# Editing an antibody Fv against a CATRA-associated small protein

The target was the CATRA-Associated Small Protein domain-containing protein from Nonomuraea, possibly a single domain of it.

Target sequence: MDRARAVTILRAISGYQLSEGRWARVDRALRALEEAARSGDQRAAALAVRDLDLVGPVRLRNRHGDPPRRPIPEETRERLNRLVVEFEEREPAEDG

Starting heavy (HC) and light (LC) chains, each numbered sequentially: VH: QITLKESGPTLVKPTQTLTLTCTFSGFSLSRRYVSVSWIRQPPGKALEWLASILDDDGKQYNPSLKSRLTVTKDTSKNQVVLTMTNMDPVDTATYYCARRYGFSRFYWGQGTLVTVSS VL: DIQMTQSPSSLSTSVGDRVTITCRASQDIDNALAWYQQKPGKAPKLLIYDATKLESGVASRFSGSGSGTDFTFTISSLQPEDVATYFCQQQDVAPFTFGQGTKLEIK

Modelled complex:
């Protein structure tokens, strides 16, 4: 799995403005990525990152009839931040 | 500095149950995405993965040995315990514990040789 | 389970020679392959991860290449301290299986 590309994709998501439904898709992919991190399953991780990449860029304005767009939900942002560390090839400092 | 130390008996008789403990220092087993694996190596032979325990207490076992293996974790003692039942001379090996954090590489203990003989 | 087939099983060569060891995975594992060095009585030491990336503190004479199913480990100029057994491990999906190893000796 290309770790640098994964970090790029993950970091971009924090600034997205998405519908509630698209945030649910992002959160499902991030949860799949968390599960992969627990087991070290790089294949599952690569699939989850691909799904995140396909969410695509935010639109500037909602069109008529589109659901309202929202910033990243707090719980989703916290999950995203934890996962970025995993792909930066750094281990967080341990508690003393 | 992160350290892993395997402890347990060095000699086990056939049919007995082996219990090995891996004690960790320099990091916490309660940390998210930390997993611990047990891996063995018979003298002069290939490494064989036995079991893993995940941060959420999920367990994975080598299918060929699953009926004989139990892995548990005590986060308050920073310990992981492997139990292997019905030991046989073919199970003579060096037993390693190894830690992984997320997708990082394994960090290995020094290993402990377990000999199974009468 | 993913089988890892490593070759050769043993190799004897001279200081300064180029050493090449191969691993083949029974299915596509992308770049999820590690190479280890193991000296007698010691735990394995990681040399290469993600098929091609050198672990911190590892000498630059060690390198890895390949993706998918075919992988190669190279020592560009063999040194006396490189006498060891070398093996690969796939890290794509559990169980994370190992090659049987290559025993490297100096003539």
């Amino acid at each position: 799995m290309d770790r640098a590309r994964a970090v790029t994709i993950l970091r971009a998501i924090s600034g997205y403005q998405l519908s509630e439904g698209r945030w649910a898709r992002v959160d499902r992919a991030l949860r799949a990525l968390e599960e992969a991190a627990r087991s070290g399953d790089q294949r599952a991780a690569a699939l989850a990152v691909r799904d995140l990449d396909l969410v695509g860029p935010v639109r500037l304005r909602n069109r008529h009839g589109d659901p309202p767009r929202r910033p990243i939900p707090e719980e989703t942002r916290e999950r995203l931040n934890r996962l970025v560390v995993e792909f930066e090839e750094r281990e967080p400092a341990e508690d003393g | 500095q992160i350290t892993l130390k395997e402890s347990g008996p060095t000699l086990v008789k056939p049919t007995q149950t082996l219990t090995l403990t891996c004690t960790f220092s320099g990091f916490s087993l309660s940390r998210r995405y930390v997993s611990v694996s047990w891996i063995r190596q018979p003298p002069g032979k290939a490494l064989e993965w036995l079991a893993s325990i995940l941060d959420d207490d999920g367990k994975q076992y080598n299918p060929s040995l699953k009926s004989r293996l139990t892995v548990t974790k005590d986060t308050s003692k920073n310990q992981v315990v492997l139990t292997m039942t019905n030991m046989d001379p073919v199970d003579t090996a060096t037993y390693y514990c190894a830690r992984r954090y997320g997708f990082s590489r394994f960090y290995w203990g020094q290993g402990t040789l377990v000999t199974v003989s009468s | 389970d993913i089988q890892m087939t490593q070759s050769p099983s043993s190799l004897s060569t001279s200081v300064g020679d180029r050493v090449t060891i191969t691993c083949r995975a029974s299915q596509d594992i992308d770049n999820a392959l590690a190479w280890y060095q193991q000296k007698p009585g010691k735990a394995p030491k990681l040399l290469i991860y993600d098929a091609t990336k050198l672990e911190s503190g590892v000498a630059s004479r060690f390198s890895g290449s390949g993706s998918g199913t075919d992988f190669t480990f190279t020592i560009s100029s063999l040194q006396p301290e490189d006498v060891a057994t070398y093996f690969c491990q796939q890290q794509d999906v559990a169980p994370f299986t190992f090659g049987q190893g290559t025993k490297l000796e100096i003539k």

All structures and effects on binding described here were predicted by computation rather than measured.

## Variant 1

Changing HC glycine 102 to methionine in CDR-H3 and LC aspartate 92 to tryptophan in CDR-L3 was predicted to stabilize the complex. The glycine had only grazed the target, whereas methionine lay against target Ala37, Glu86 and Phe87. Tryptophan gave up a salt bridge to target Arg43 but kept the backbone-to-backbone hydrogen bonds with Gln42 and Arg43, and covered both residues and Ala46.

Added nonpolar contact probably helped, though the pose also shifted and neither edit was tested alone. Both were carried forward in the best design so far.

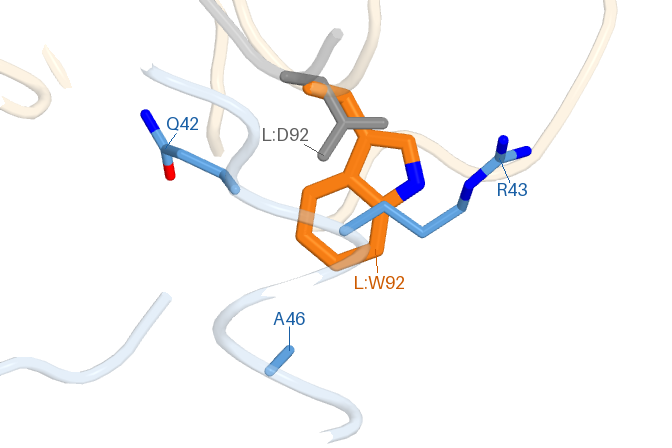
LC aspartate 92 to tryptophan beside target Gln42, Arg43 and Ala46, with the old side chain gray, the new one orange and target residues blue. Here and below, any dashes link polar atoms that lie close in one sampled model; the text follows the consensus of the predictions, so the two can differ.

## Variant 2

HC serine 104 to phenylalanine in CDR-H3, with LC tryptophan 92 to phenylalanine, left the modelled interface about as good as before. HC Phe104 traded a hydrogen bond to target Glu91 for packing against Arg3, Arg90 and Glu91. The smaller ring at LC 92 lost target Ala46 and the backbone bond to Arg43. Gains and losses may have cancelled, and neither edit was kept.

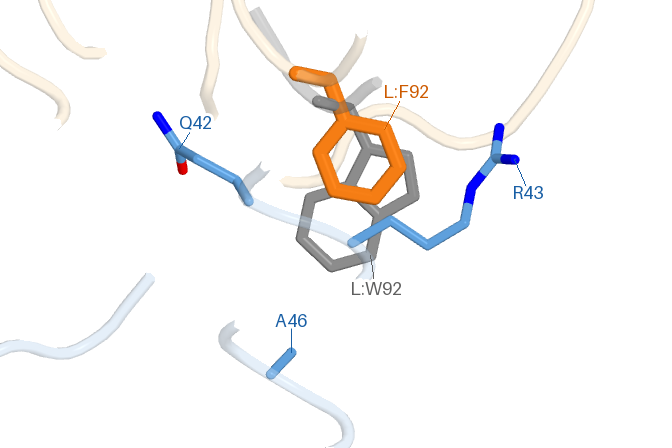
LC tryptophan 92 to phenylalanine near target Gln42, Arg43 and Ala46.

## Variant 3

With HC phenylalanine 103 to valine and LC tryptophan 92 to aspartate, the variant underperformed badly in silico. The CDR-H3 ring had nestled among target residues including Met1, Ala36, Ala37, Gly40, Ala45 and Phe87, while valine reached only Gly40 and Gln42. LC Asp92 regained its salt bridge to target Arg43 but sat near the like-charged Asp41, and the pose shifted. Emptying a largely nonpolar site was probably costly.

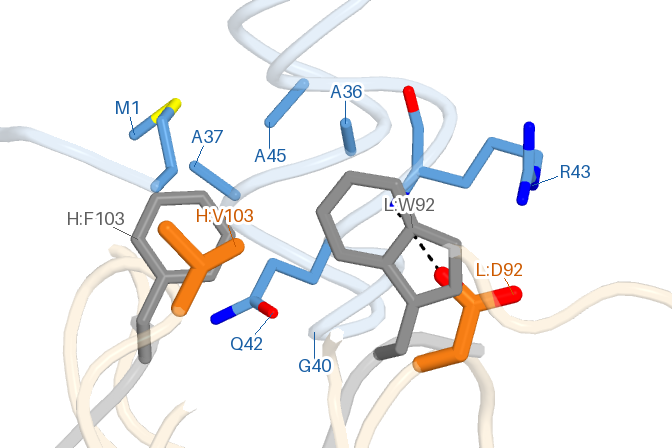
HC phenylalanine 103 to valine and LC tryptophan 92 to aspartate, with target Met1, Ala36, Ala37, Gly40, Gln42, Arg43 and Ala45.

## Variant 4

HC aspartate 56 to lysine in CDR-H2 and HC tyrosine 107 to threonine in CDR-H3 were predicted to be harmless, without gain, and were not retained. Lysine still leaned on target Arg38, though a salt bridge became a like-charge pairing. Threonine lost only a glancing contact with target Glu91. The bridge to Arg38 seemed dispensable, although a new one between HC Arg31 and target Glu91 may have compensated.

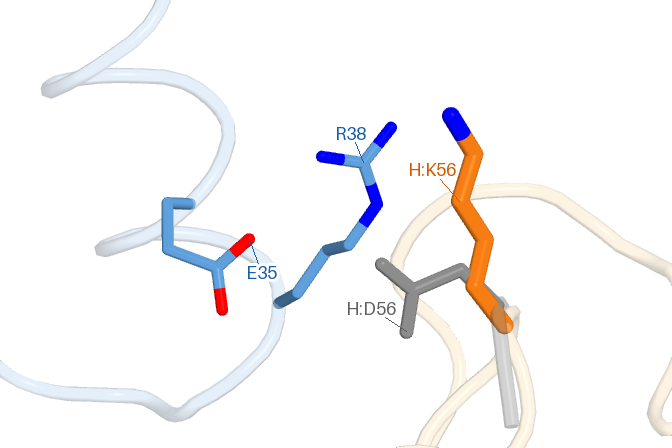
HC aspartate 56 to lysine beside target Glu35 and Arg38.

## Variant 5

HC arginine 32 to aspartate in CDR-H1, paired with LC asparagine 31 to tryptophan in CDR-L1, was predicted to be very harmful. The arginine had rested against target Arg82, close to Arg38, and the asparagine had hydrogen-bonded to the backbone of target Met1. An acid might seem better suited to those arginines, but the variant could not be placed reliably on the target, so the cause remained unclear.

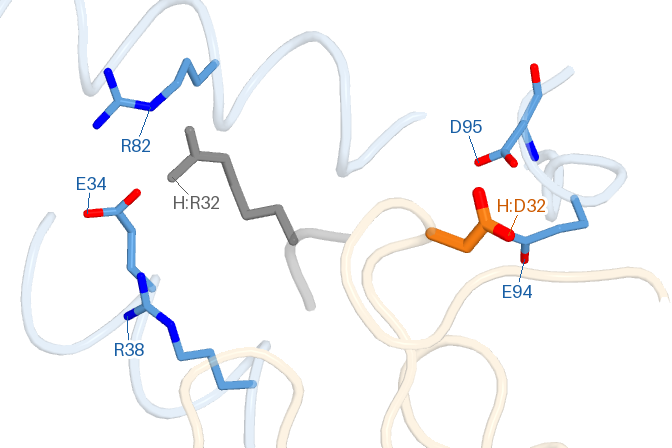
HC arginine 32 to aspartate, overlaid on the earlier pose near target Glu34, Arg38 and Arg82.

## Variant 6

After HC tyrosine 33 to valine in CDR-H1 and LC valine 93 to lysine in CDR-L3, the modelled interface deteriorated sharply. HC Val33 still met target Arg38 and Glu86 but lost the ring's contacts with Glu34 and Ala37, including the hydrogen bond to Glu34. CDR-H3 lost some contacts too. LC Lys93 lay against target Arg43 as valine had, which suggested that the missing ring mattered more.

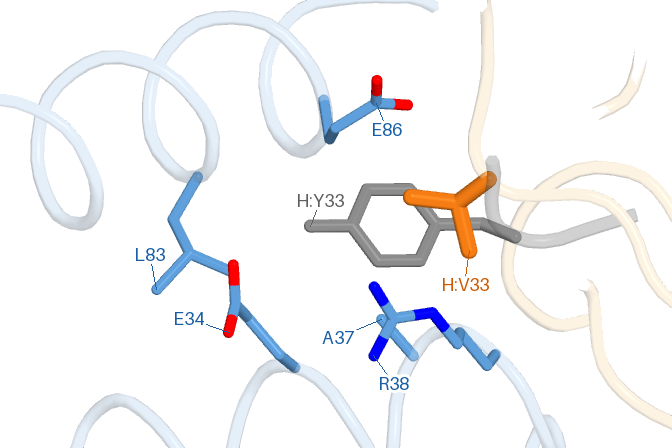
HC tyrosine 33 to valine among target Glu34, Ala37, Arg38, Leu83 and Glu86.

## Variant 7

Two CDR-H3 edits, HC arginine 100 to glycine and HC tyrosine 107 to phenylalanine, were predicted to destabilize the complex. The old residues had merely brushed target Gly40 and Glu91, respectively, and the new ones made no lasting contact. Such small losses explained little. Glycine may have loosened the loop, and contacts changed elsewhere, with HC Leu54 losing its packing and HC Asp56 its salt bridge to target Arg38.

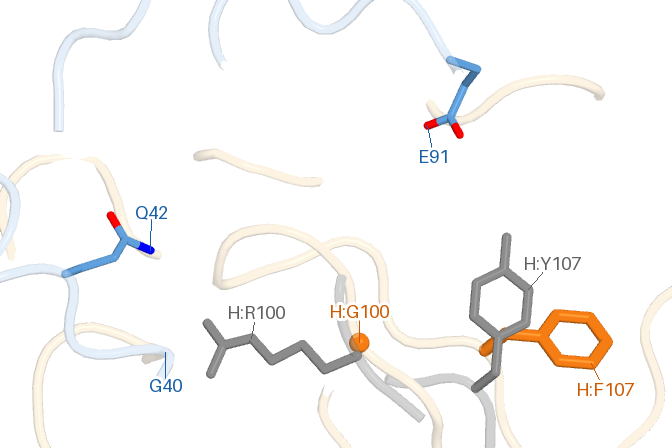
HC arginine 100 to glycine and HC tyrosine 107 to phenylalanine, with target Gly40, Gln42 and Glu91.

## Variant 8

Combining HC arginine 32 to tyrosine with LC tryptophan 92 to valine gave a variant that greatly underperformed in silico. The edits removed the side chain resting on target Arg82 and the ring covering target Gln42, Arg43 and Ala46. No trustworthy arrangement of the complex emerged, so the new contacts were unknown, and either edit could have been responsible.

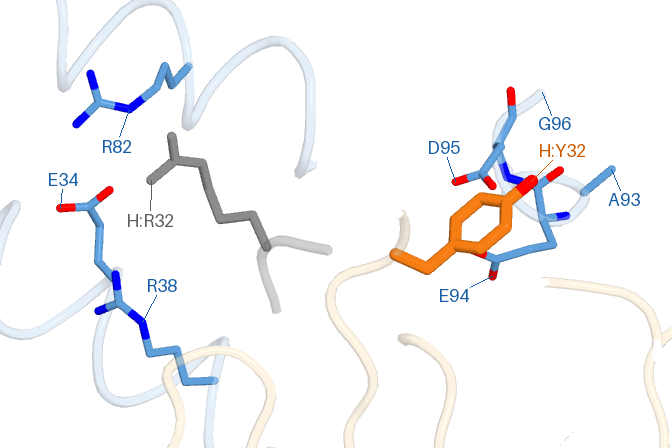
HC arginine 32 to tyrosine, superimposed on the earlier pose near target Glu34, Arg38, Arg82 and Glu94.

## Variant 9

HC aspartate 56 to serine and LC valine 93 to serine were predicted to be roughly neutral, and the best design so far stood. HC Ser56 stayed against target Arg38 without the salt bridge, while LC Ser93 only skimmed target Asp41 and Arg43. As in variant 4, the charge at HC 56 appeared to matter little, and valine's packing against Arg43 also looked expendable.

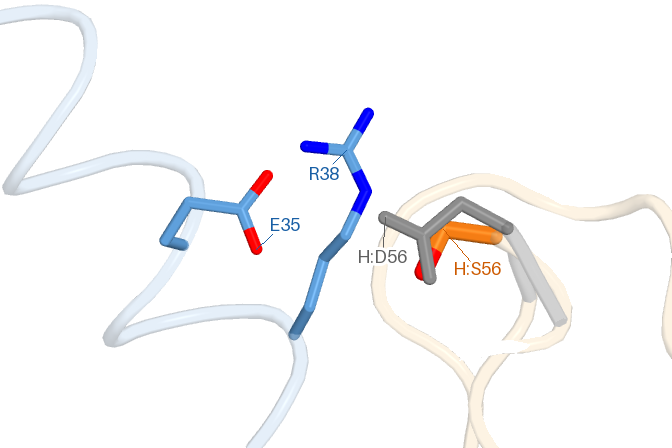
HC aspartate 56 to serine next to target Glu35 and Arg38.

## Variant 10

HC arginine 32 to lysine, with HC leucine 54 to isoleucine in CDR-H2, was predicted to be harmful. Lysine remained near the positive charge of target Arg82 but no longer packed against it, and neighboring HC Tyr33 lost hold of target Glu34. Isoleucine kept leucine's contacts with target Arg38 and Ser39. Arginines can stack their flat ends despite their like charges, so shape may have mattered at HC 32.

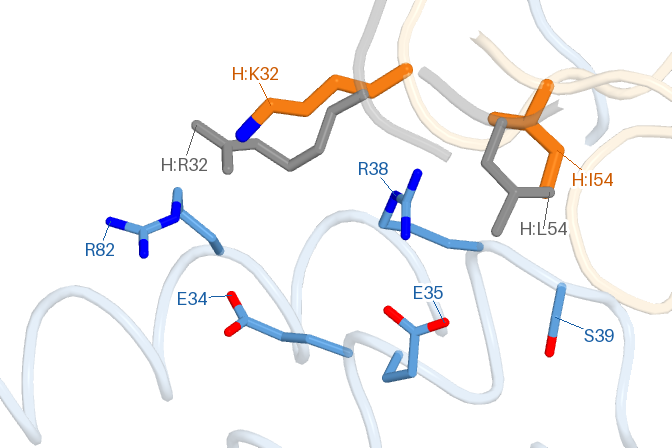
HC leucine 54 to isoleucine and HC arginine 32 to lysine, with target Glu34, Arg38, Ser39 and Arg82.

## Variant 11

When LC tryptophan 92 to aspartate was joined by LC valine 93 to threonine, the modelled interface deteriorated. Aspartate restored the salt bridge to target Arg43 but surrendered packing against Gln42 and Ala46, and threonine hardly reached the target. Since a small polar residue at LC 93 had been tolerated in variant 9, losing the ring was the likelier cause.

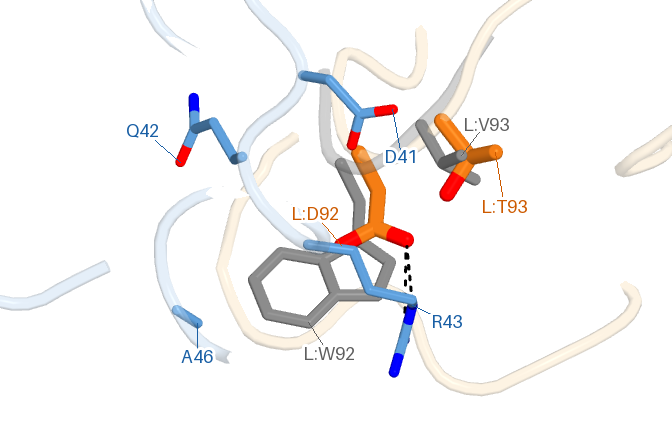
LC tryptophan 92 to aspartate and LC valine 93 to threonine beside target Asp41, Gln42, Arg43 and Ala46.

## Variant 12

With HC tyrosine 101 to threonine and HC tyrosine 107 to phenylalanine, both in CDR-H3, the variant roughly matched the best design so far in silico and was not adopted. Threonine lost a hydrogen bond to target Glu86 and contact with Pro92, while HC 107 stayed at the fringe of target Glu91. New hydrogen bonds from HC Gln60 and HC Arg100 to the target backbone may have offset the losses.

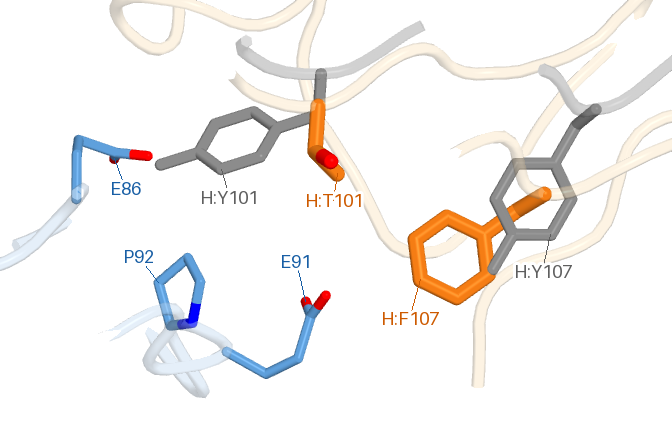
HC tyrosine 101 to threonine and HC tyrosine 107 to phenylalanine near target Glu86, Glu91 and Pro92.

## Variant 13

HC serine 35 to glycine in CDR-H1 and LC valine 93 to asparagine were predicted to be harmless but no improvement, so neither was kept. Glycine gave up a faint contact with target Arg38, and asparagine sat more loosely by target Arg43 than valine had. Both positions seemed peripheral to the interface.

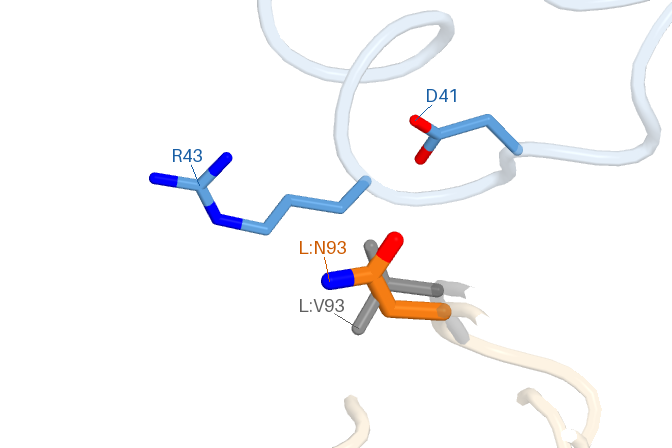
LC valine 93 to asparagine beside target Asp41 and Arg43.

## Variant 14

Together, HC arginine 32 to serine and HC phenylalanine 103 to proline were predicted to destabilize the complex severely. The arginine had lain against target Arg82, and the ring had filled the site around target Ala37, Gly40 and Phe87. Proline also constrains the backbone and could have distorted CDR-H3, but without a dependable model of the complex this remained conjecture.

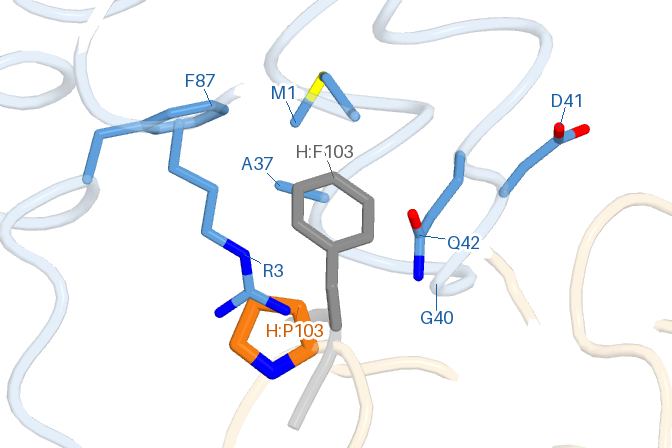
HC phenylalanine 103 to proline, placed on the earlier pose among target Met1, Arg3, Ala37, Gly40 and Phe87.

## Variant 15

HC arginine 99 to leucine in CDR-H3 and LC aspartate 50 to threonine in CDR-L2 made little difference in silico and were set aside. A salt bridge to target Glu91 disappeared with the arginine, and slight contacts with target Arg3 and Gln42 went with the aspartate. Neither replacement engaged the target steadily. New contacts from HC Gln1, Ile2 and Phe27 to target Glu94 or Pro92 perhaps compensated.

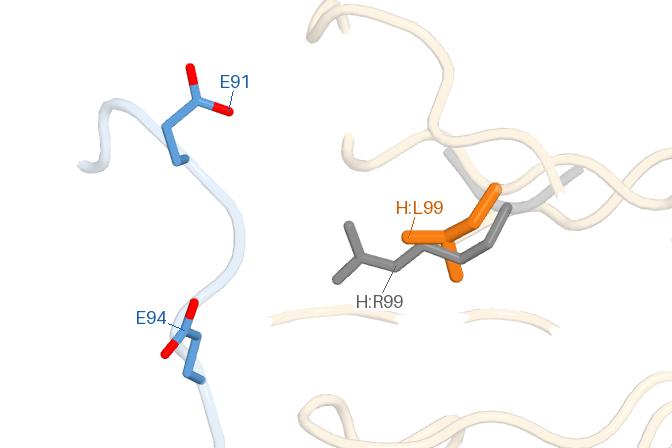
HC arginine 99 to leucine near target Glu91 and Glu94.

## Variant 16

Carrying HC tyrosine 33 to phenylalanine and HC leucine 54 to glutamine, the variant outperformed the best design so far in silico, and both edits were kept. Phenylalanine lost the hydrogen bond to target Glu34 but preserved the ring's packing and added Leu83. Glutamine met target Arg38 and Ser39 as leucine had, and may have suited these polar neighbors better.

HC Arg32 gained salt bridges to target Glu34 and Glu86, while HC Tyr101 and Met102 lost contacts with Glu86. This rearrangement plausibly contributed, though it could not be assigned to either edit.

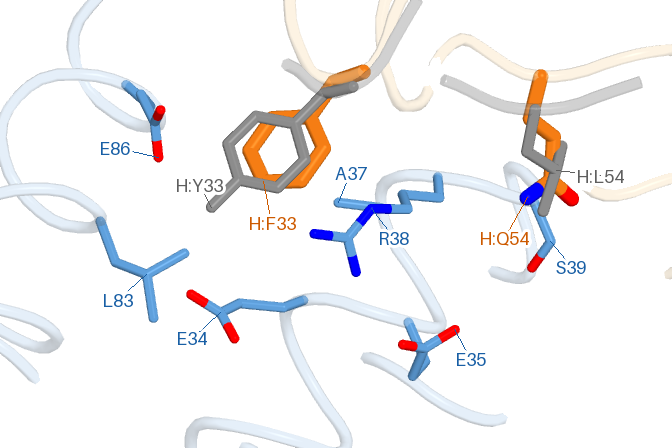
HC tyrosine 33 to phenylalanine and HC leucine 54 to glutamine, with target Glu34, Ala37, Arg38, Ser39, Leu83 and Glu86.

## What the target wants from a binder

The best design overall was variant 16: VH: QITLKESGPTLVKPTQTLTLTCTFSGFSLSRRFVSVSWIRQPPGKALEWLASIQDDDGKQYNPSLKSRLTVTKDTSKNQVVLTMTNMDPVDTATYYCARRYMFSRFYWGQGTLVTVSS VL: DIQMTQSPSSLSTSVGDRVTITCRASQDIDNALAWYQQKPGKAPKLLIYDATKLESGVASRFSGSGSGTDFTFTISSLQPEDVATYFCQQQWVAPFTFGQGTKLEIK

It combined HC tyrosine 33 to phenylalanine, HC leucine 54 to glutamine, HC glycine 102 to methionine and LC aspartate 92 to tryptophan. It far outperformed the starting design in silico, with moderate confidence in its modelled interface.

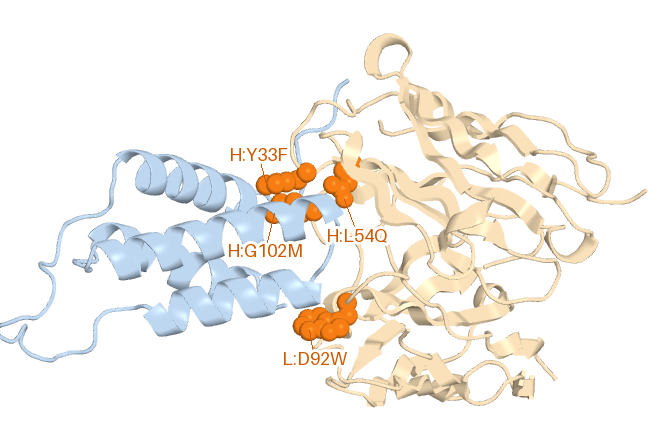
The final complex, with the target pale blue, the binder pale orange and the side chains that differ from the start as orange spheres.

Because edits came in pairs, the preferences at single positions are inferences. The predictions favored large nonpolar side chains against the target's helices: HC Phe103 in the site around target Ala36, Ala37, Gly40, Ala45 and Phe87, with HC Met102 beside it. They also favored an aromatic ring at HC 33, where the hydroxyl appeared unnecessary, and another at LC 92, over target Gln42 and Arg43. Arginine was preferred at HC 32, against target Arg82 and within reach of Glu34 and Glu86, and glutamine fitted at HC 54.

HC 35, 56, 99, 101 and 104 and LC 50 each tolerated the replacements tried, as LC 93 did serine and asparagine, so not every salt bridge or hydrogen bond needed preserving. The predictions argued against replacing HC Arg32, even with lysine, against swapping the rings at HC 33, HC 103 or LC 92 for small side chains, and, more tentatively, against glycine at HC 100.